The target is GK21529, a protein from the willistoni subgroup of fruit flies; the sequence shown may be only one domain of it.

Target sequence: MSSIECNSNNDSYARIDLCELKPVGRGVKEMSVIVKLFDKPISNASFGLEFRRRGYFTQPIYKYVVDACLFLRNKKRNPLANAFYDFLQLANKSNMNHTCPYNHDLIVDRFRVDKNLKFNLPIEKGDYTVEVFLHTYNVLRGTFNANLEIRN

Starting binder, a 79-residue minibinder: DELMRMIEKYIDALEREAERLSRSGSAQDQRVARILERQIRRFRRLKRRREDDDGDDDEDRRALQEVYMFALFMQLILA

Computed backbone of the complex, before any changes:
Amino acid sequence: MSSIECNSNNDSYARIDLCELKPVGRGVKEMSVIVKLFDKPISNASFGLEFRRRGYFTQPIYKYVVDACLFLRNKKRNPLANAFYDFLQLANKSNMNHTCPYNHDLIVDRFRVDKNLKFNLPIEKGDYTVEVFLHTYNVLRGTFNANLEIRN
Amino acid sequence: DELMRMIEKYIDALEREAERLSRSGSAQDQRVARILERQIRRFRRLKRRREDDDGDDDEDRRALQEVYMFALFMQLILA
């Protein structure tokens, strides 16, 4: 992960108070994100995920959407979303550790990205983009973008 | 078809990486190994279901692709 970017779709409904990827050691970075939501209490939310390879302007190579409130009520019903939740350590590194309603901002605090955790899979070299879309009440509120590089 | 053969080789690689991480002294490595092991078990179960059915089930194929895409996401995040 080389860079991240967070955007609000409309500052009247959501504000990005922190969107930081900070180097903290050799091959180690920490990611922190704070999103203020102004349509609280939040009882309807979804996260969309899209993978793209840079240089291709067509469809994403992968697209996934999860109902956040339903998922947080019963994580076992959605094994893929639970895998993302576990990998990102959201139970311990975020305040997204309970089901809806939400009467507080969304916080991810110092999630550690460690390149020393080696993981050798056959992936085409190139530049990739991951986009995350947050909707509340079926309206896009904000996006998170990560730029990713696969090298030799 | 060819896609499923590629996914199976990919899952075999994931299984080797999960085993390696499970033997690590690092708590983070062992946590990642457990996550991978759960997804690999899900893949193996879905593959057995697909082989037991006489037809091509698009839902099961999509679920197998999800395991692959999750592993790709993990590798991309750590890259």
């Amino acid at each position: 992960m080389s860079s991240i970017e967070c955007n609000s779709n409309n500052d009247s409904y959501a504000r990005i108070d922190l969107c930081e990827l900070k180097p903290v050691g050799r091959g180690v970075k920490e990611m922190s994100v704070i999103v203020k939501l102004f349509d609280k209490p939040i009882s309807n939310a979804s996260f969309g995920l899209e993978f793209r390879r840079r240089g291709y302007f067509t469809q994403p190579i992968y697209k996934y959407v999860v109902d956040a409130c339903l998922f947080l009520r019963n994580k076992k019903r959605n094994p893929l979303a639970n895998a993302f939740y576990d990998f990102l350590q959201l139970a311990n590194k975020s305040n997204m550790n309970h089901t809806c309603p939400y009467n507080h901002d969304l916080i991810v605090d110092r999630f550690r990205v460690d390149k020393n955790l080696k993981f050798n899979l056959p992936i085409e070299k190139g530049d990739y983009t991951v986009e995350v879309f947050l909707h509340t009440y079926n309206v896009l509120r904000g996006t998170f973008n990560a730029n990713l590089e696969i090298r030799n | 078809d060819e896609l499923m053969r590629m996914i199976e080789k990919y899952i075999d690689a994931l299984e080797r990486e999960a085993e390696r991480l499970s033997r690590s002294g690092s708590a983070q490595d062992q946590r990642v190994a457990r996550i991978l092991e759960r997804q690999i078990r899900r893949f193996r179960r879905l593959k057995r279901r697909r082989e037991d059915d006489d037809g091509d089930d698009d839902e099961d194929r999509r679920a197998l692709q999800e395991v692959y895409m999750f592993a790709l996401f993990m590798q991309l995040i750590l890259a």

Every structure and every outcome described here is computed by a structure prediction model, and none has been tested in the laboratory.

The starting binder serves as the first reference. The first candidate carries A13L + L14A + R42Q. On the binder's helix 1, Ala13 makes only slight contact with target Leu121, while Leu14 packs against target Phe119 and Leu121. On helix 2, Arg42 lies against target Pro79. The predicted effect of the three edits together is negative, and the reference stays as it is. The model gives no reliable placement for the new side chains. Trimming Leu14 to Ala removes hydrophobic surface, which may contribute, but the edits cannot be separated.

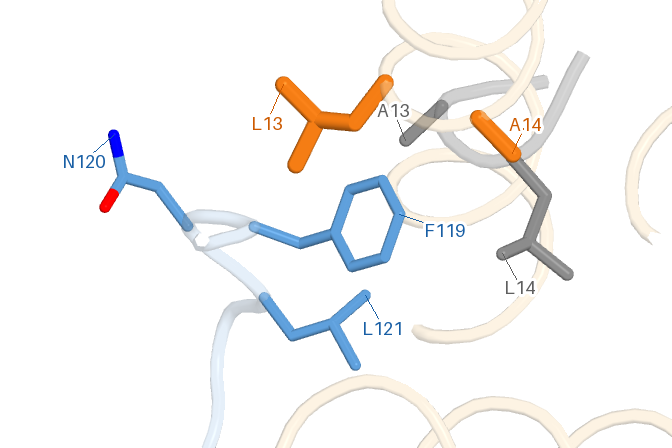
A13L and L14A beside target Phe119, Asn120 and Leu121, with the old side chains in gray, the new ones in orange and the target's residues in blue. Each close-up shows one of several predicted models, with close polar atoms joined by dashes; a bond that most other predictions lack is treated as absent in the text.

The next candidate combines M69I + I77T, both on helix 3. In the reference, Met69 packs on target Phe51 and Tyr62, and Ile77 on target Met1 and Phe87. Together the edits are predicted to improve binding, so both are carried forward. Ile69 keeps both of its partners, while Thr77 keeps Phe87 but loses Met1. Elsewhere, Tyr10 gains target Ile123 and a few other contacts disappear. This mixed picture does not explain the gain, and neither edit can claim it alone.

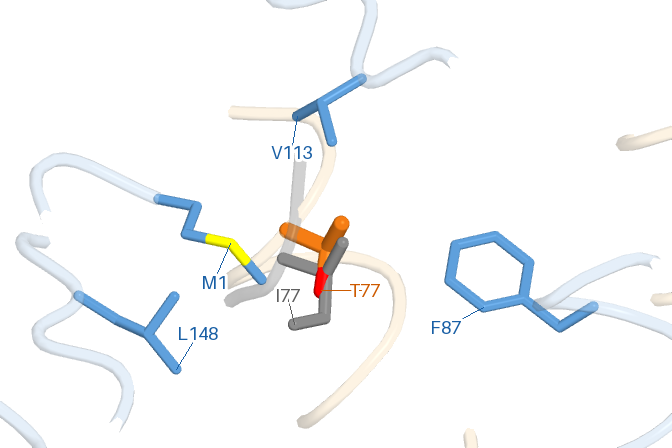
I77T, drawn with target Met1, Phe87, Val113 and Leu148.

E17L + I35Q + T77G comes next. Glu17, on helix 1, packs on target Phe119; Ile35, on helix 2, on target Asp86 and Phe87; and the newly acquired Thr77 on target Phe87. The result is a large predicted loss, and the reference is unchanged. No new contacts can be read with confidence. I35Q puts a polar group where a greasy one met Phe87, and T77G removes a side chain altogether; either could hurt, but the trial does not say which does.

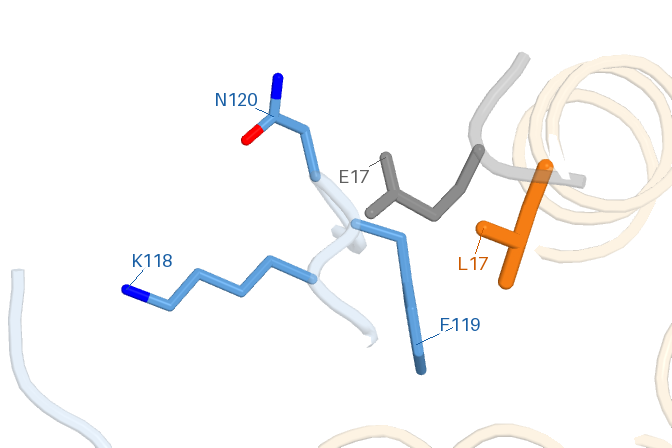
E17L, drawn with target Lys118, Phe119 and Asn120.

A single edit follows: R31K, on helix 2. Arg31 packs on target Gln89, and its side chain hydrogen-bonds to the backbone of target Asp86 and Phe87. The candidate is predicted to impair binding, and Arg31 stays. The model does not place Lys31 reliably. Because Lys keeps the positive charge, charge alone is probably not enough here; Arg's larger head group can form more hydrogen bonds at once.

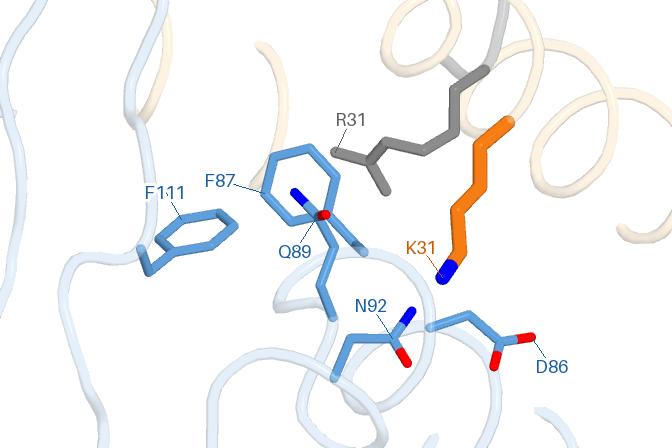
R31K, drawn with target Asp86, Phe87, Gln89, Asn92 and Phe111.

Y68H changes a helix 3 residue that has no steady contact with the target in the reference. Binding is predicted to improve, and His68 joins the reference. The new side chain packs on target Tyr62 and hydrogen-bonds to it, a likely source of the gain, since His is both aromatic and polar. Helix 1 also picks up contacts with target Pro122 and Asn120, while Phe70 and Phe73 give up some of theirs.

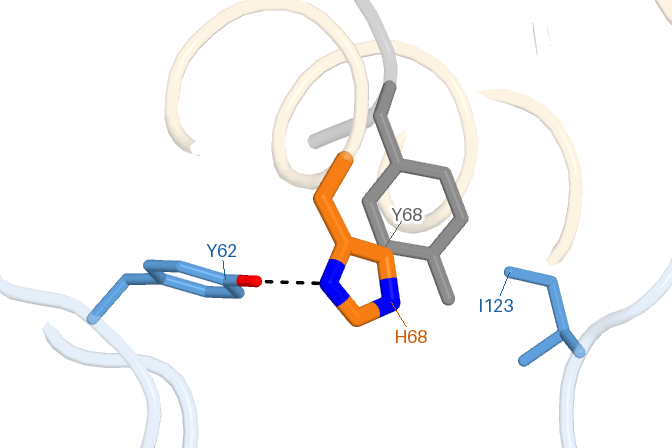
Y68H, drawn with target Tyr62 and Ile123.

In the next candidate, M74V shortens a helix 3 side chain that packs on target Phe87 and Phe119. The predicted effect is close to nil, so the reference keeps Met74. Val74 holds both phenylalanines and adds target Leu121, though a salt bridge between Arg31 and target Asp86 drops out of the model. A smaller hydrophobic group seems to serve about as well at this spot.

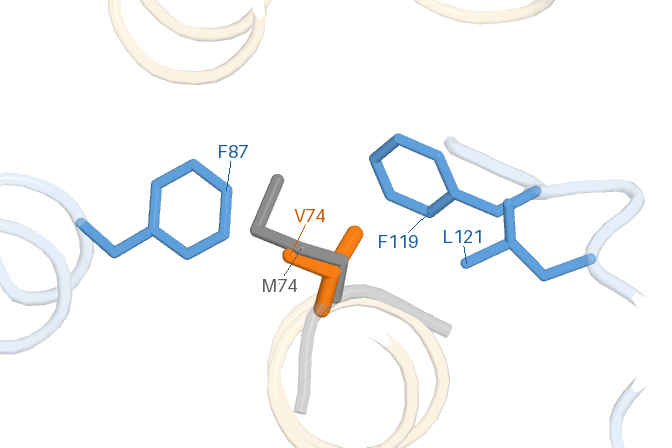
M74V, drawn with target Phe87, Phe119 and Leu121.

E17Q + L21F + R31N touches two helices. Glu17 packs on target Phe119 and Asn120, and Leu21, one helical turn further along, on Phe119. Arg31 packs on target Gln89, and its side chain forms both a salt bridge with target Asp86 and a hydrogen bond to that residue's backbone. A large loss is predicted, and none of the three edits is kept. The new side chains have no trustworthy placement. R31N removes the positive charge facing Asp86, a plausible contributor, but the edits were not separated here.

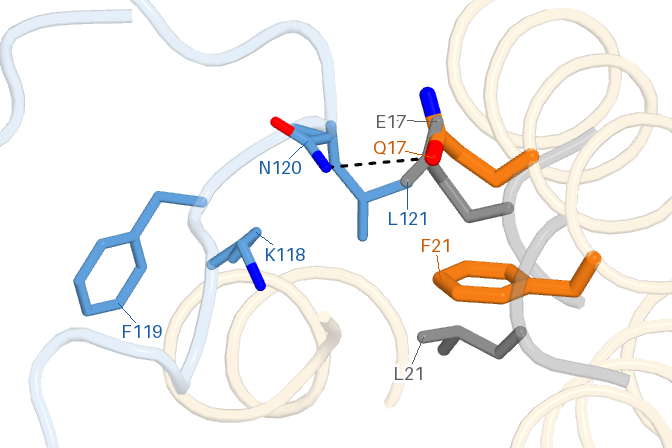
E17Q and L21F, drawn with target Lys118, Phe119, Asn120 and Leu121.

M74V returns, now paired with Q75N. Met74 packs on target Phe87 and Phe119. Its neighbor Gln75 packs on target Phe119, Leu121, Ile123 and Ile150, and its side chain hydrogen-bonds to the backbone of Phe119 and Leu121. The pair is predicted to impair binding, and the reference holds. Val74 keeps its partners, but Asn75 makes only slight contact with the same four residues and loses both hydrogen bonds. As M74V alone changes little, the shorter Asn is the likelier problem.

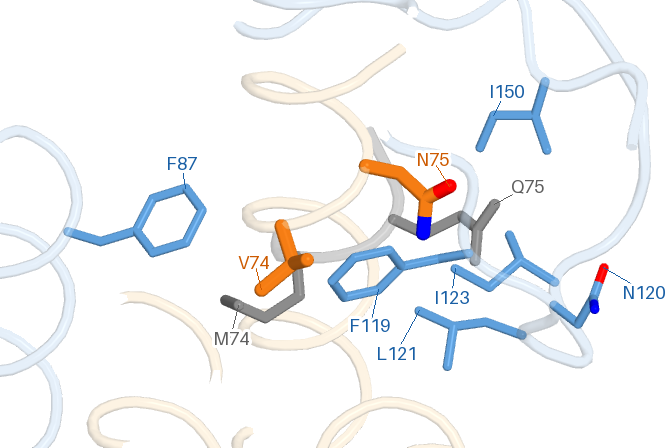
Q75N and M74V, drawn with target Phe87, Phe119, Asn120, Leu121, Ile123 and Ile150.

With L36E, a helix 2 leucine that packs on target Phe119 becomes a glutamate. The predicted effect is strongly negative, and Leu36 remains. The model offers no dependable pose to inspect. Still, a negative charge is a poor replacement for a hydrophobic side chain resting on an aromatic ring, which probably accounts for much of the loss.

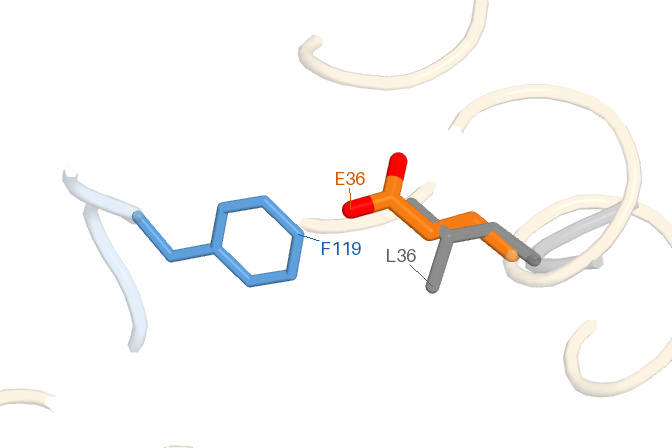
L36E, laid onto the earlier design's pose, with target Phe119.

M74S tests the same helix 3 position with a small polar residue, where Met74 packs on target Phe87 and Phe119. This candidate shows a predicted loss, so Met74 stays. Ser74 still touches both phenylalanines, but Gln75 loses its hydrogen bond to the backbone of Leu121 and Arg31 its salt bridge with Asp86. Ser offers little hydrophobic surface to two aromatic partners, a reasonable explanation given that Val fares about as well as Met.

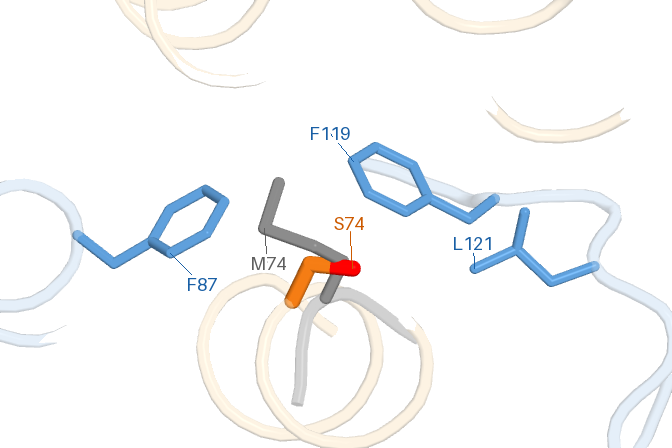
M74S, drawn with target Phe87, Phe119 and Leu121.

Q75M + L78M places two methionines near the end of helix 3. Gln75 packs on target Phe119, Leu121, Ile123 and Ile150 and hydrogen-bonds through its side chain to the backbone of the first two; Leu78 packs on target Phe87, Leu117 and Phe119. The combination is predicted to impair binding and is not adopted. Met75 keeps all its packing but no hydrogen bonds, and Met78 keeps only Leu117. Lost polar contacts at 75 may matter, though L78M could share the blame.

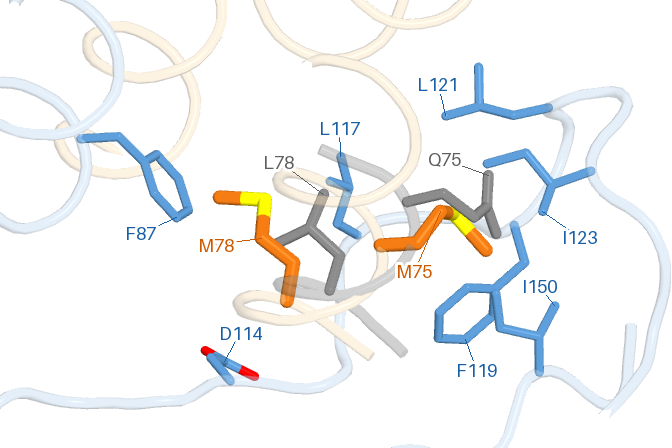
Q75M and L78M, drawn with target Phe87, Asp114, Leu117, Phe119, Leu121, Ile123 and Ile150.

Y10V acts near the start of helix 1. Tyr10 packs on target Pro122 and Ile123, and its side chain hydrogen-bonds to the backbone of Pro122. Here the predicted effect is negative, and the reference retains Tyr10. Val10 still reaches Pro122 but loses Ile123 and the hydrogen bond. That fits the chemistry: Val is smaller and has no hydroxyl group.

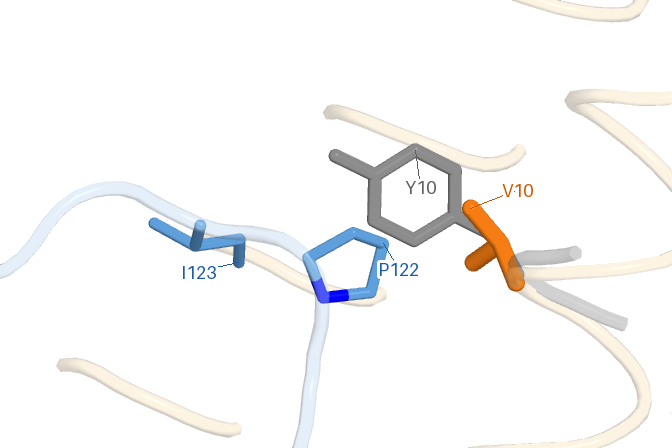
Y10V, drawn with target Pro122 and Ile123.

L14I is a subtle edit on helix 1, exchanging one hydrophobic residue for another of equal size. Leu14 packs on target Leu121. Even so, the model predicts a large loss, and Leu14 is kept. Ile14 packs on Leu121 just as before, while contacts shift elsewhere: Val32 loses target Phe87 and Phe119, and Phe70 trades Leu80 for Phe84 and Phe87. Nothing in these contacts explains so large an effect.

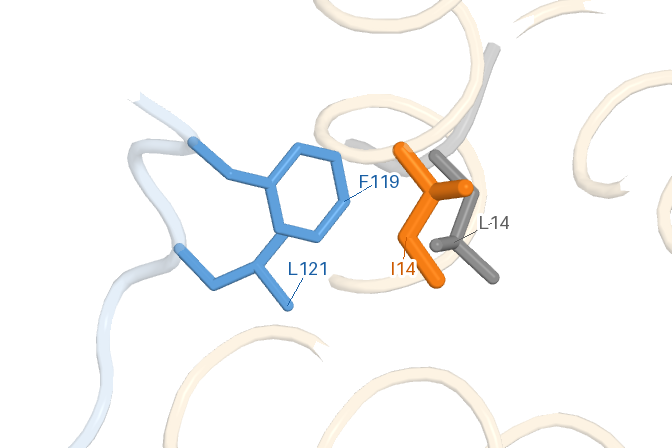
L14I, drawn with target Phe119 and Leu121.

E17Q now appears by itself. Glu17, on helix 1, packs on target Phe119 and Asn120. Predicted binding is essentially unchanged, and the reference keeps Glu17. Gln17 holds both partners and adds a side-chain hydrogen bond to the backbone of Asn120, while a few contacts fade elsewhere. Gln is nearly the same size as Glu but uncharged, so the negative charge is probably not essential here.

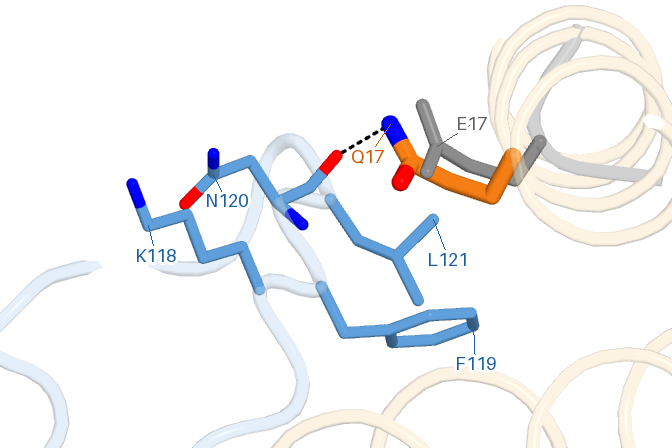
E17Q, drawn with target Lys118, Phe119, Asn120 and Leu121.

Q75R revisits the helix 3 position whose Gln packs on target Phe119, Leu121, Ile123 and Ile150 and hydrogen-bonds to the backbone of Phe119 and Leu121. A predicted gain follows, and Arg75 enters the reference. It packs on Phe119, Ile123 and Ile150 and keeps the hydrogen bond to the Phe119 backbone, but loses Leu121. Arg is long and polar enough for both roles, yet this shorter contact list does not show why it should surpass Gln.

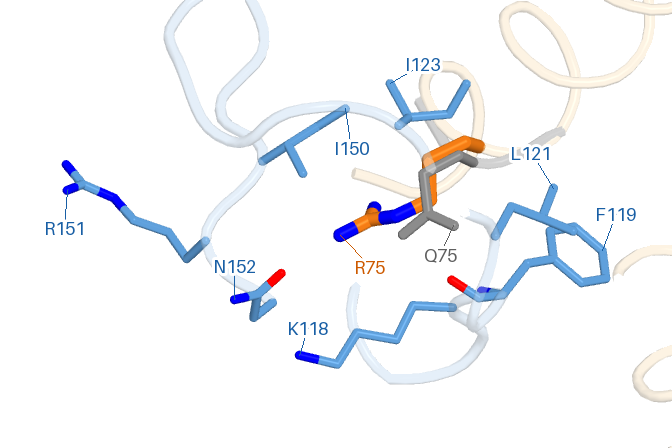
Q75R, drawn with target Lys118, Phe119, Leu121, Ile123, Ile150, Arg151 and Asn152.

E66D + L72F + M74V edits three helix 3 positions at once. Glu66 makes slight contact with target Leu80; Leu72 packs on target Phe51, Tyr62, Ile123 and Tyr128; Met74 on target Phe87 and Phe119. The predicted improvement is large, and all three edits are carried forward. Phe72 keeps its four partners and adds Ile61, Asp66 packs on Leu80, and Val74 keeps only Phe119. The larger aromatic ring at 72 suits this greasy, aromatic pocket and may help most, but the trial does not isolate it.

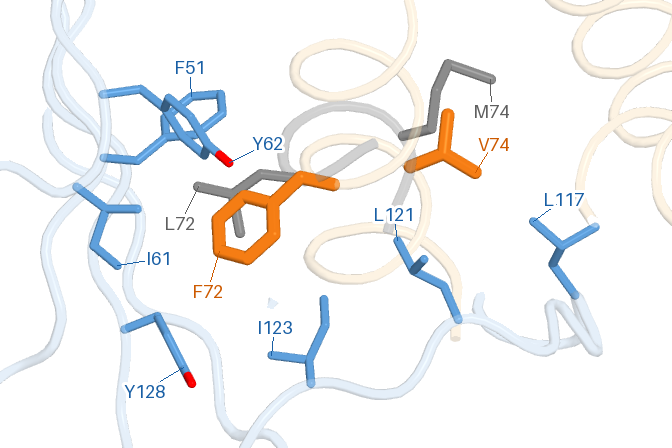
L72F and M74V, drawn with target Phe51, Ile61, Tyr62, Leu117, Leu121, Ile123 and Tyr128.

Q65R + L76V + A79N builds on that reference. Gln65 has no steady target contact, Leu76 packs on target Tyr128, Leu148 and Ile150, and Ala79, in the loop after helix 3, lightly touches target Lys115 and Leu117. The set is predicted to impair binding, so the reference does not change. Arg65 still finds no steady partner, Val76 keeps all three of its own, and the Asn79 side chain gains a hydrogen bond to the backbone of Leu117. The contacts leave the loss unexplained; Val's smaller size at 76 is only one possibility.

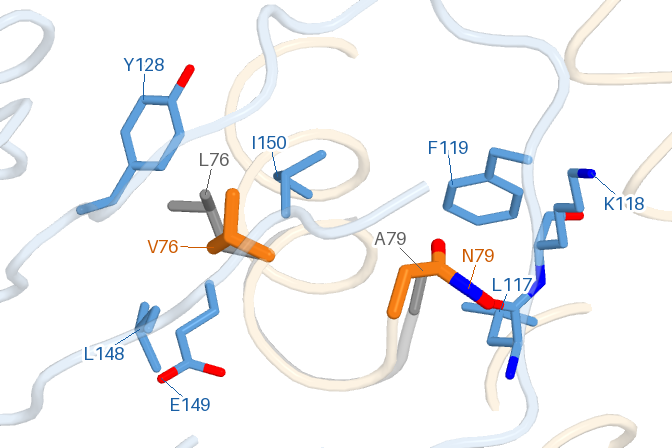
L76V and A79N, drawn with target Leu117, Lys118, Phe119, Tyr128, Leu148, Glu149 and Ile150.

R31E reverses the charge on helix 2. Arg31 now packs on target Phe87 and Gln89 and hydrogen-bonds to Gln89. This candidate brings a large predicted loss, and Arg31 stays in place. No reliable pose is available for Glu31. Negatively charged Asp86 lies close by on the target, so repulsion is a likely part of the cause.

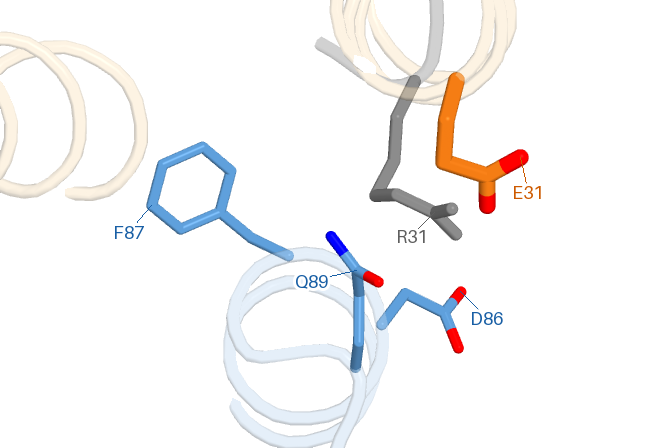
R31E, drawn with target Asp86, Phe87 and Gln89.

The best design overall is therefore the candidate that introduced E66D + L72F + M74V, which also carries M69I, I77T, Y68H and Q75R. Its predicted improvement over the starting binder is large.

Final binder: DELMRMIEKYIDALEREAERLSRSGSAQDQRVARILERQIRRFRRLKRRREDDDGDDDEDRRALQDVHIFAFFVRLTLA

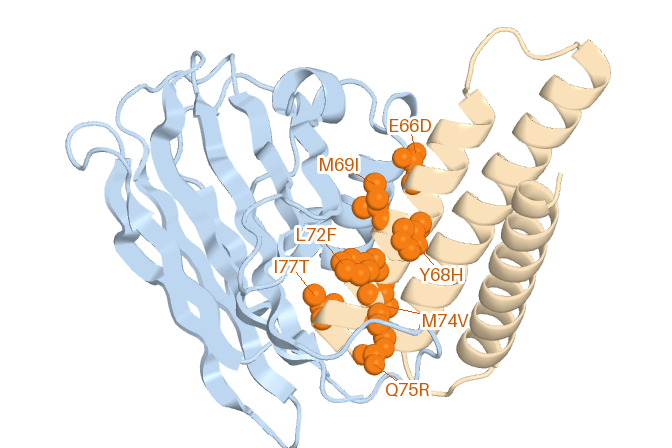
The whole final complex, with the target in pale blue, the binder in pale orange and the side chains that differ from the start as orange spheres.

What the predictions favor for this target is a binder whose helix 3 carries a broad hydrophobic face. Ile69, Phe72, Phe73 and Leu76 meet target Phe51, Ile61, Tyr62, Phe84, Phe87, Tyr128, Leu148 and Ile150. An aromatic residue at 72 looks promising, though it was only tried alongside other edits. His68 adds a polar contact to Tyr62. Position 75 favors a long side chain that can both pack and hydrogen-bond, with Arg ahead of Gln.

Around target Phe119, hydrophobic side chains belong at 36 and 74: avoid a negative charge at 36 and Ser at 74, where Val and Met score alike when compared directly. On helix 1, keep Tyr10 and Leu14, the latter even against Ile, for reasons the contacts do not reveal; position 17 tolerates Glu or Gln. On helix 2, keep Arg31 near Asp86, Phe87 and Gln89, since neither Lys nor Glu replaces it well. Arg34 and Arg38 form modelled salt bridges with Asp86, but no edit tested them.